Researcher: The target is a DUF4398 domain-containing protein from Myxococcota.

Target sequence: MAAAQPHPQPHPRSRTRLPRWLAVLLWTLFAGCGPTIYTVHVLPASRVVEQAEEAGAAEHAPYEYHYAAEHLKKAREEAAEASYQDAIRHAGVAEEYGVKARDLARRRLREMGR

Starting minibinder: SIRRIERRADRMLQAILRAGERDIRRAARDGRRAIRSFLRVVERETREFEREVERSAESEEDRRYARMLLERLLHIALPALLLIEAVAAAA

Modelled complex:
């Protein structure tokens, strides 16, 4: 059984090599800024636009629904081009208007059914 | 379609986050079980996502987008795993 000491050797002029797990963590954080932030934002946007469509927002809130759907589509296009800041912005607009479209359509359905 | 793929990706994200929170808490008591449990969730969710992509992708563009989403979800899972390992090591 080796009794090796796990501590890195001190070197006055060189940066020590990062431990493997820390390097993986840092790499993930750097690689995850734009694309990861996009993913976390586009998924709720997609969900609310789908909820709006299911509520009949294409009929009952057409402006808000189509504006949301257009920005969601643009968000996907920008992400495919690695333009993640723009993609995130479009996903935010899609979510905002998706919620508006969903809520308007649900209200109008209640008014018709009640 | 692409919306079904995004819906599955959303479910995967939520499953990863819930499992990460649970297994980070458990890691101090039983780090090996916490790591194995988290990896099992990631493996299951990856399989389910790939099946949804196979069913729902209509074009090469859809598959490329889905692959990017999967890569991003795995990039989210990795720091959660590293945190579980760090808590286990600190215990």
């Amino acid at each position: 059984m080796a009794a090796a000491q796990p501590h890195p050797q001190p070197h006055p002029r060189s940066r020590t090599r990062l431990p493997r797990w820390l390097a993986v963590l840092l790499w993930t954080l750097f690689a995850g800024c734009g694309p990861t932030i996009y993913t976390v934002h586009v998924l709720p946007a997609s969900r609310v636009v789908e909820q709006a469509e299911e509520a009949g927002a294409a009929e009952h809130a057409p402006y808000e629904y189509h504006y949301a759907a257009e920005h969601l589509k643009k968000a996907r296009e920008e992400a495919a081009e690695a333009s993640y800041q723009d993609a995130i912005r479009h996903a935010g607009v899609a979510e905002e208007y998706g919620v508006k479209a969903r809520d308007l359509a649900r209200r109008r359905l209640r008014e018709m059914g009640r | 379609s692409i919306r079904r793929i995004e819906r599955r990706a959303d479910r995967m994200l939520q499953a990863i986050l819930r499992a990460g929170e649970r297994d980070i808490r458990r890691a101090a008591r039983d780090g090996r079980r916490a790591i194995r449990s988290f990896l099992r969730v990631v493996e299951r969710e990856t399989r389910e996502f790939e099946r949804e992509v196979e069913r729902s992708a209509e074009s090469e563009e859809d598959r490329r987008y889905a692959r990017m989403l999967l890569e991003r979800l795995l990039h989210i899972a990795l720091p959660a795993l590293l945190l579980i390992e760090a808590v286990a090591a600190a215990a």

Modeller: Every structure and binding outcome here is a computed prediction, not a measurement.

Researcher: In the binder's third helix, L69 rests against target T39 and H75 against target T28. What is the verdict on L69A/H75L?

Modeller: Detrimental, in the prediction. A69 makes no steady contact, L75 meets target P35, and the binder shifts. Binder R72 and I76 gain contacts, but binder Y65 and M68 lose their hold on target Y38. Shrinking residue 69 may remove support there, though either swap could be responsible. The starting design remains the reference.

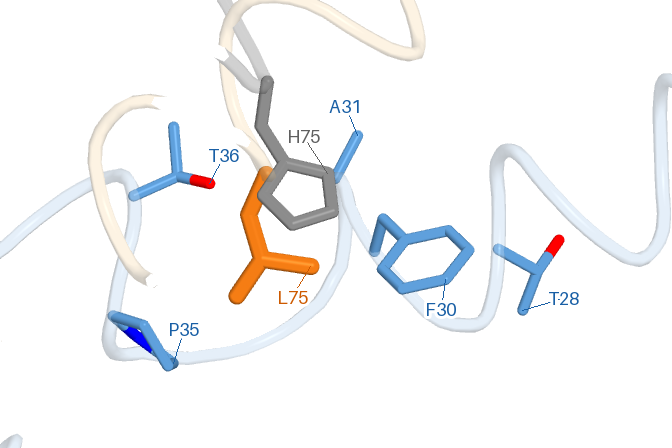
H75L near target T28, P35 and T36, with the old side chain gray, the new one orange and target residues blue. Only one of the repeated predictions is pictured each time, with dashes for its possible hydrogen bonds; the description keeps to bonds found in a majority of the models.

Researcher: Binder Y65 hydrogen-bonds to target Y38 and lies against both Y38 and target R76. How does Y65F compare with the reference in affinity?

Modeller: It is predicted to fall far short, with no reliable bound arrangement. Phenylalanine keeps the ring and loses only the hydroxyl, which suggests that the hydrogen bond helps position the binder.

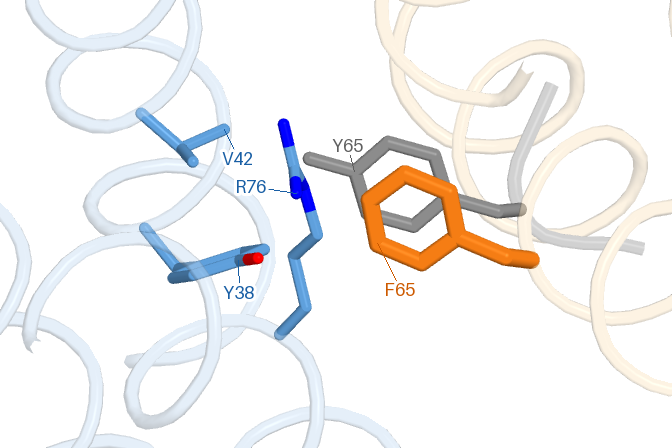
Y65F with target Y38, V42 and R76.

Researcher: Binder E6, in the first helix, touches target L43, hydrogen-bonds to S46 and forms a salt bridge with R76. Is E6L/Y65F a weaker or stronger partner?

Modeller: Much weaker, the prediction suggests, and its placement is uncertain. Leucine can make neither of glutamate's polar interactions, but Y65F already does comparable damage alone, so this says little about E6L.

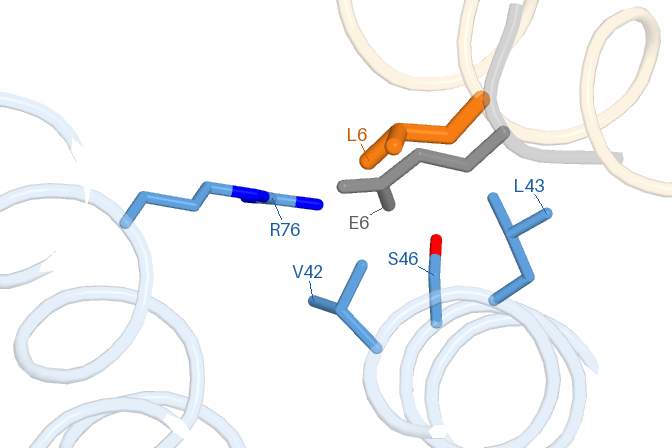
E6L with target L43, S46 and R76.

Researcher: Binder R3 pairs with target E53 but sits near the like-charged target R76, while binder M68 leans on target Y38. Does R3Y/M68V strengthen the hold?

Modeller: No, predicted binding gets weaker. Y3 spreads across target S46, V49, E50 and L72, but cannot form the salt bridge. The shorter V68 leaves Y38 and only grazes target Y84, and binder L69 loses target T39. Those losses probably outweigh the tyrosine's new contacts.

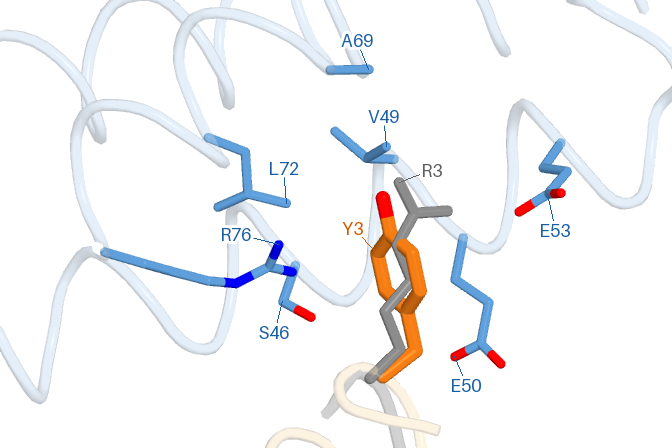
R3Y with target S46, V49, E50, E53 and L72.

Researcher: R3K/Y65F alters the binder's salt bridge to target E53 and its hydrogen bond to target Y38. Is binding increased, decreased or unchanged?

Modeller: Sharply decreased, as computed, with no dependable pose. Lysine keeps the positive charge, but the missing tyrosine hydroxyl could account for the whole result. R3K does not rescue Y65F, and its own effect is unknown.

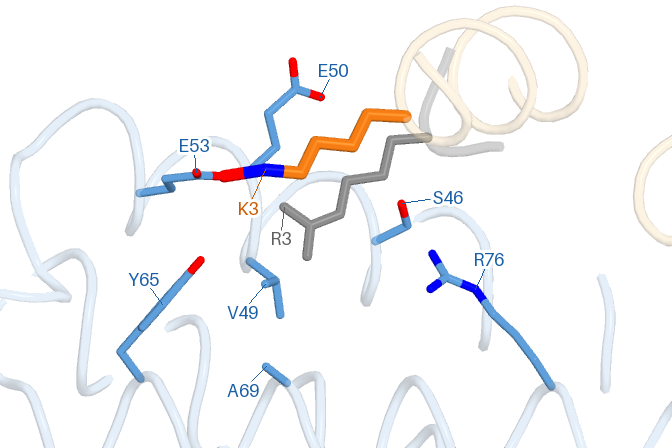
R3K with target E50, E53 and R76.

Researcher: How would you rate Y65W, another replacement for the binder tyrosine that touches target Y38 and R76?

Modeller: Very harmful, by the prediction, which cannot place the binder with confidence. Tryptophan can donate a hydrogen bond, but from a different spot on a bulkier ring. The site seems to need tyrosine's particular geometry.

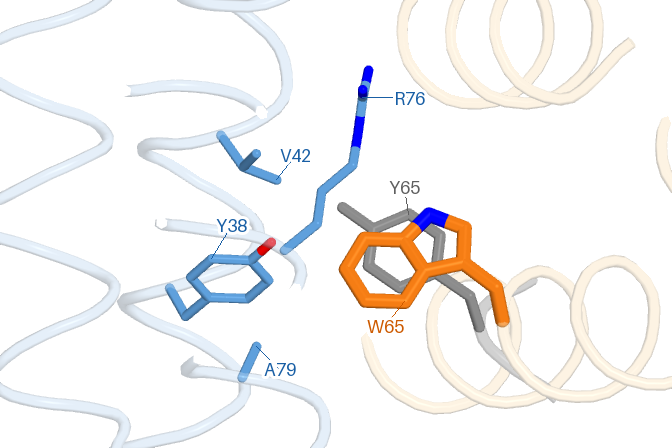
Y65W with target Y38, V42, R76 and A79.

Researcher: Binder E21, in the first helix, and E43, in the second, have no lasting contact with the target. Your verdict on E21R/E43A?

Modeller: Predicted to be beneficial, so it becomes the reference. Neither new residue touches the target steadily, and binder L82 even loses target L25, so contacts do not explain the gain. The binder's more positive charge or altered helix stability might contribute.

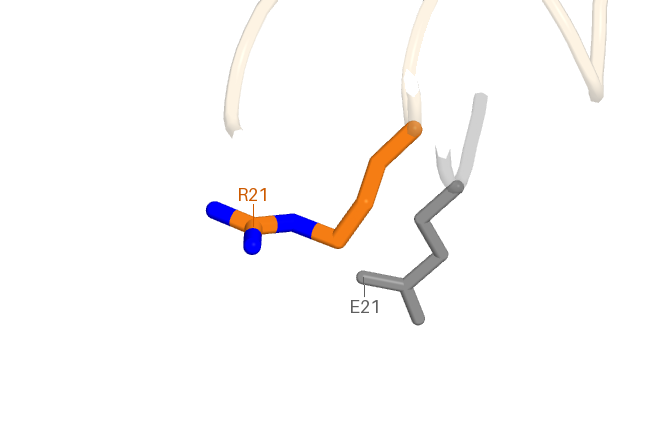
E21R, with no target residue close enough to be drawn.

Researcher: In this reference, binder R72 lies along target P35, T36 and T39 and hydrogen-bonds to the backbone of A31. Binder L78 touches target W27. How does R72K/L78T compare?

Modeller: Its predicted affinity falls well below the reference. K72 keeps the three packing partners but loses the backbone bond, and the smaller, more polar T78 loses W27. Giving up that hydrophobic contact could be costly, but the two effects cannot be separated.

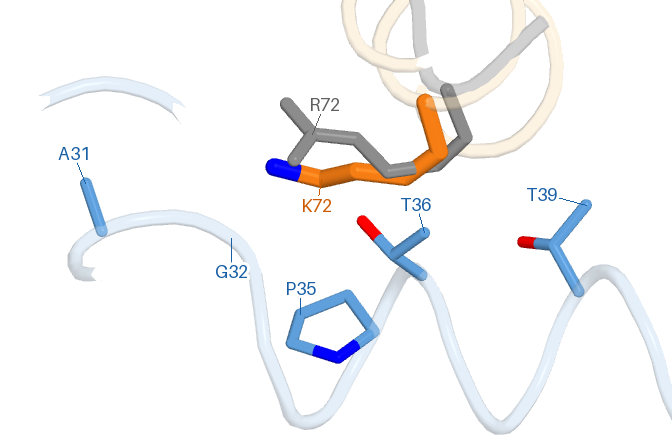
R72K with target A31, P35, T36 and T39.

Researcher: Binder R7 forms a salt bridge with target E50, and binder L69 touches target T39. Is R7G/L69M weaker or stronger?

Modeller: Apparently neither: predicted binding is about the same, and the reference stays. Glycine gives up the salt bridge, while methionine keeps T39 and reaches target L43 too. Better packing may offset the loss, or both changes may matter little.

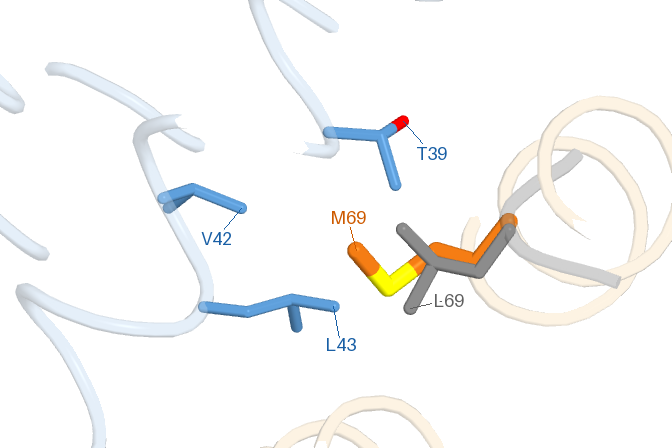
L69M with target T39, V42 and L43.

Researcher: Binder E6 touches target L43, S46 and R76, bonding to the latter two. Does E6D strengthen the hold?

Modeller: No, modelled binding gets far weaker, and no trustworthy pose emerges. Aspartate has the same charge but is one carbon shorter. The carboxylate probably needs glutamate's reach to engage S46 and R76 together.

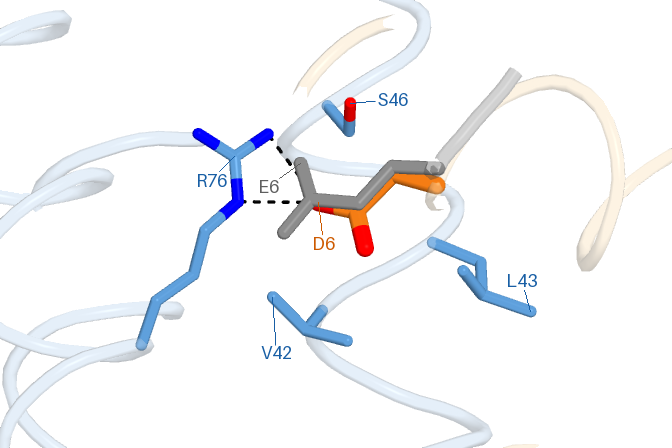
E6D with target L43, S46 and R76.

Researcher: Binder I76, in the third helix, sits against target T36. How would you classify binding with I76K?

Modeller: Greatly decreased in the prediction, with the binder's position left unresolved. A compact hydrophobic side chain suits threonine's methyl group. Lysine likely brings a charge into an uncharged patch with nothing to balance it.

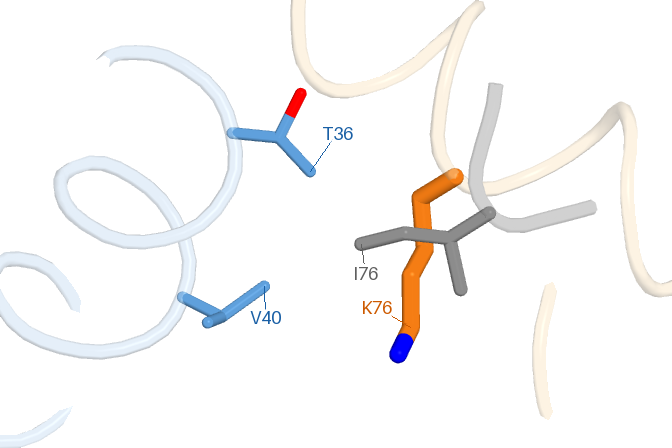
I76K with target T36 and V40.

Researcher: With E21R/E43A in place, binder Y65 still bonds to target Y38 and touches target R76. How does Y65W rate in this background?

Modeller: Again predicted to be very harmful, and again without a credible pose. The distant swaps do not appear to relax the need for tyrosine's shape and hydroxyl.

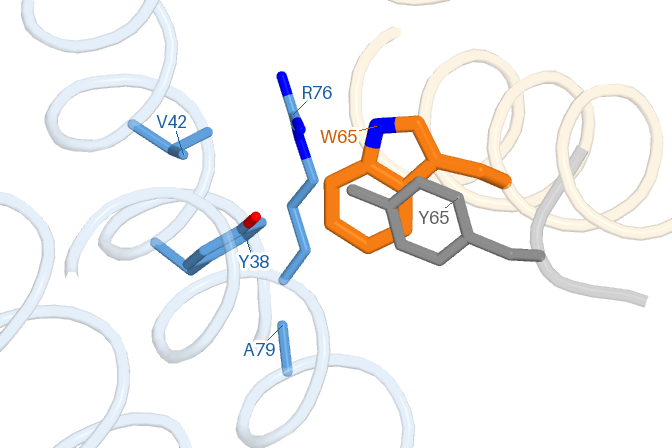
Y65W with target Y38, V42, R76 and A79.

Researcher: Binder L69 has target T39 as its only steady partner. What is the verdict on L69F alone?

Modeller: Beneficial, as modelled, and it is the new reference. The ring keeps T39 and adds target Y38, V42 and L43. It probably fills a largely hydrophobic patch spanning neighbouring helical turns that leucine only partly covers. That fits the contact lost with alanine and the one gained with methionine.

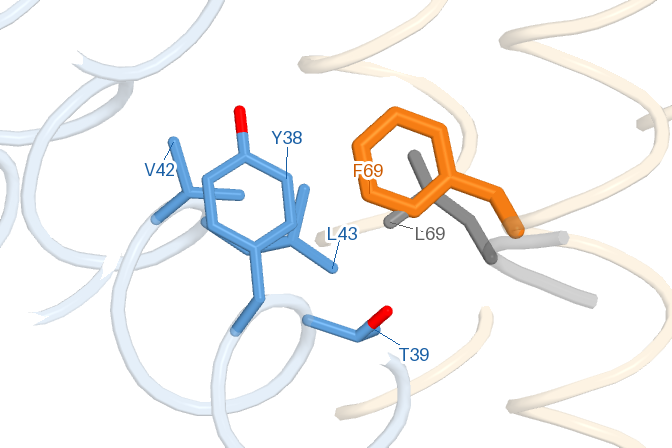
L69F with target Y38, T39, V42 and L43.

Researcher: Binder E6 retains its contacts with target L43, S46 and R76, while binder L13 just brushes target V40 and L43. How does E6S/L13I compare?

Modeller: It is expected to bind far less well than the reference, and has no convincing pose. Serine lacks both glutamate's charge and its reach, consistent with the aspartate result. The branched isoleucine could also contribute.

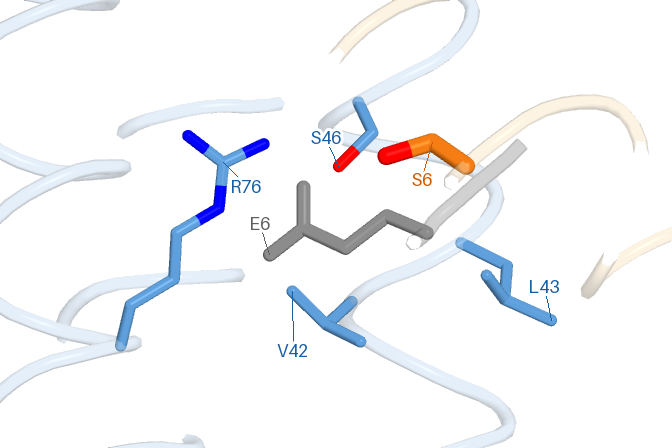
E6S with target L43, S46 and R76.

Researcher: Binder D10 touches target L43 and forms a salt bridge with R47, and binder I76 rests on target T36. Is D10L/I76Q weaker or stronger?

Modeller: Much weaker, according to the prediction. L10 keeps L43 but loses the salt bridge, and Q76 meets target G32 and P35 as the binder shifts. Some contacts form elsewhere, but binder Y65 and M68 stop packing against target Y38, and binder R72 leaves T36. As with lysine, a polar residue at 76 may fit poorly, though D10L could share the blame.

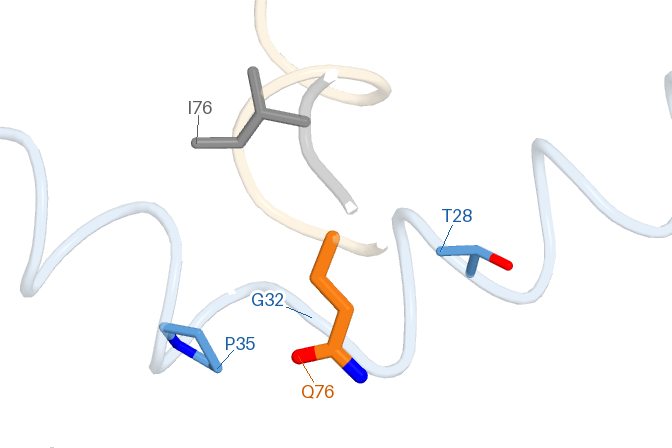
I76Q with target T28, G32 and P35, the old binder laid onto the new pose.

Researcher: Binder R72 now lies against target P35, T36 and T39, without a hydrogen bond. Does R72S strengthen the hold?

Modeller: Yes, predicted binding strengthens, making this the reference. Serine still touches T36 and T39, and hydrogen-bonds to both T39 and the backbone of P35. Binder R3 also gains contact with target E50. A short hydroxyl side chain seems to suit these nearby polar groups better than a long, flexible arginine or lysine.

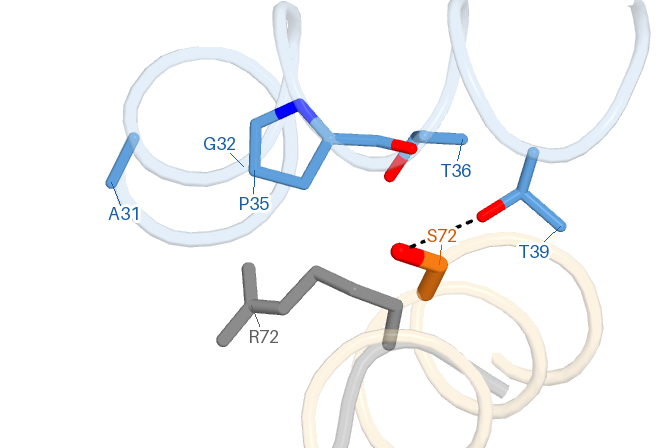
R72S with target P35, T36 and T39.

Researcher: Which design is best overall?

Modeller: The one carrying E21R/E43A/L69F/R72S. It is predicted to bind far better than the starting design, with a confidently modelled interface.

Its sequence: SIRRIERRADRMLQAILRAGRRDIRRAARDGRRAIRSFLRVVARETREFEREVERSAESEEDRRYARMFLESLLHIALPALLLIEAVAAAA

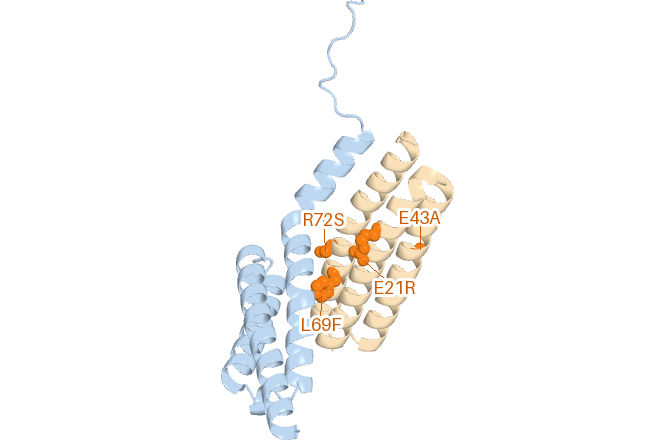
The whole final complex, with the target pale blue, the binder pale orange and side chains that differ from the start as orange spheres.

Researcher: What does this target want from a binder?

Modeller: The predictions favor two binder helices that combine precise polar contacts with close packing. On the first helix, they favor glutamate at 6, long enough to reach target S46 and R76. Binder R3, R7 and D10 pair with target E53, E50 and R47, though none is changed alone, and R7 can be lost without net cost alongside L69M.

On the third helix, they favor tyrosine at 65 to bond with target Y38, phenylalanine at 69 to cover target Y38, T39, V42 and L43, and serine at 72 to bond with target P35 and T39. Methionine at 68 and isoleucine at 76 complete the packing against target Y38 and T36. Away from the interface, E21R/E43A is favored as a pair, for unclear reasons.

The predictions argue against shortening binder E6, substituting another aromatic for binder Y65, or placing lysine at binder position 76. More tentatively, they disfavor any polar residue at 76 and changes that pull the binder away from target Y38.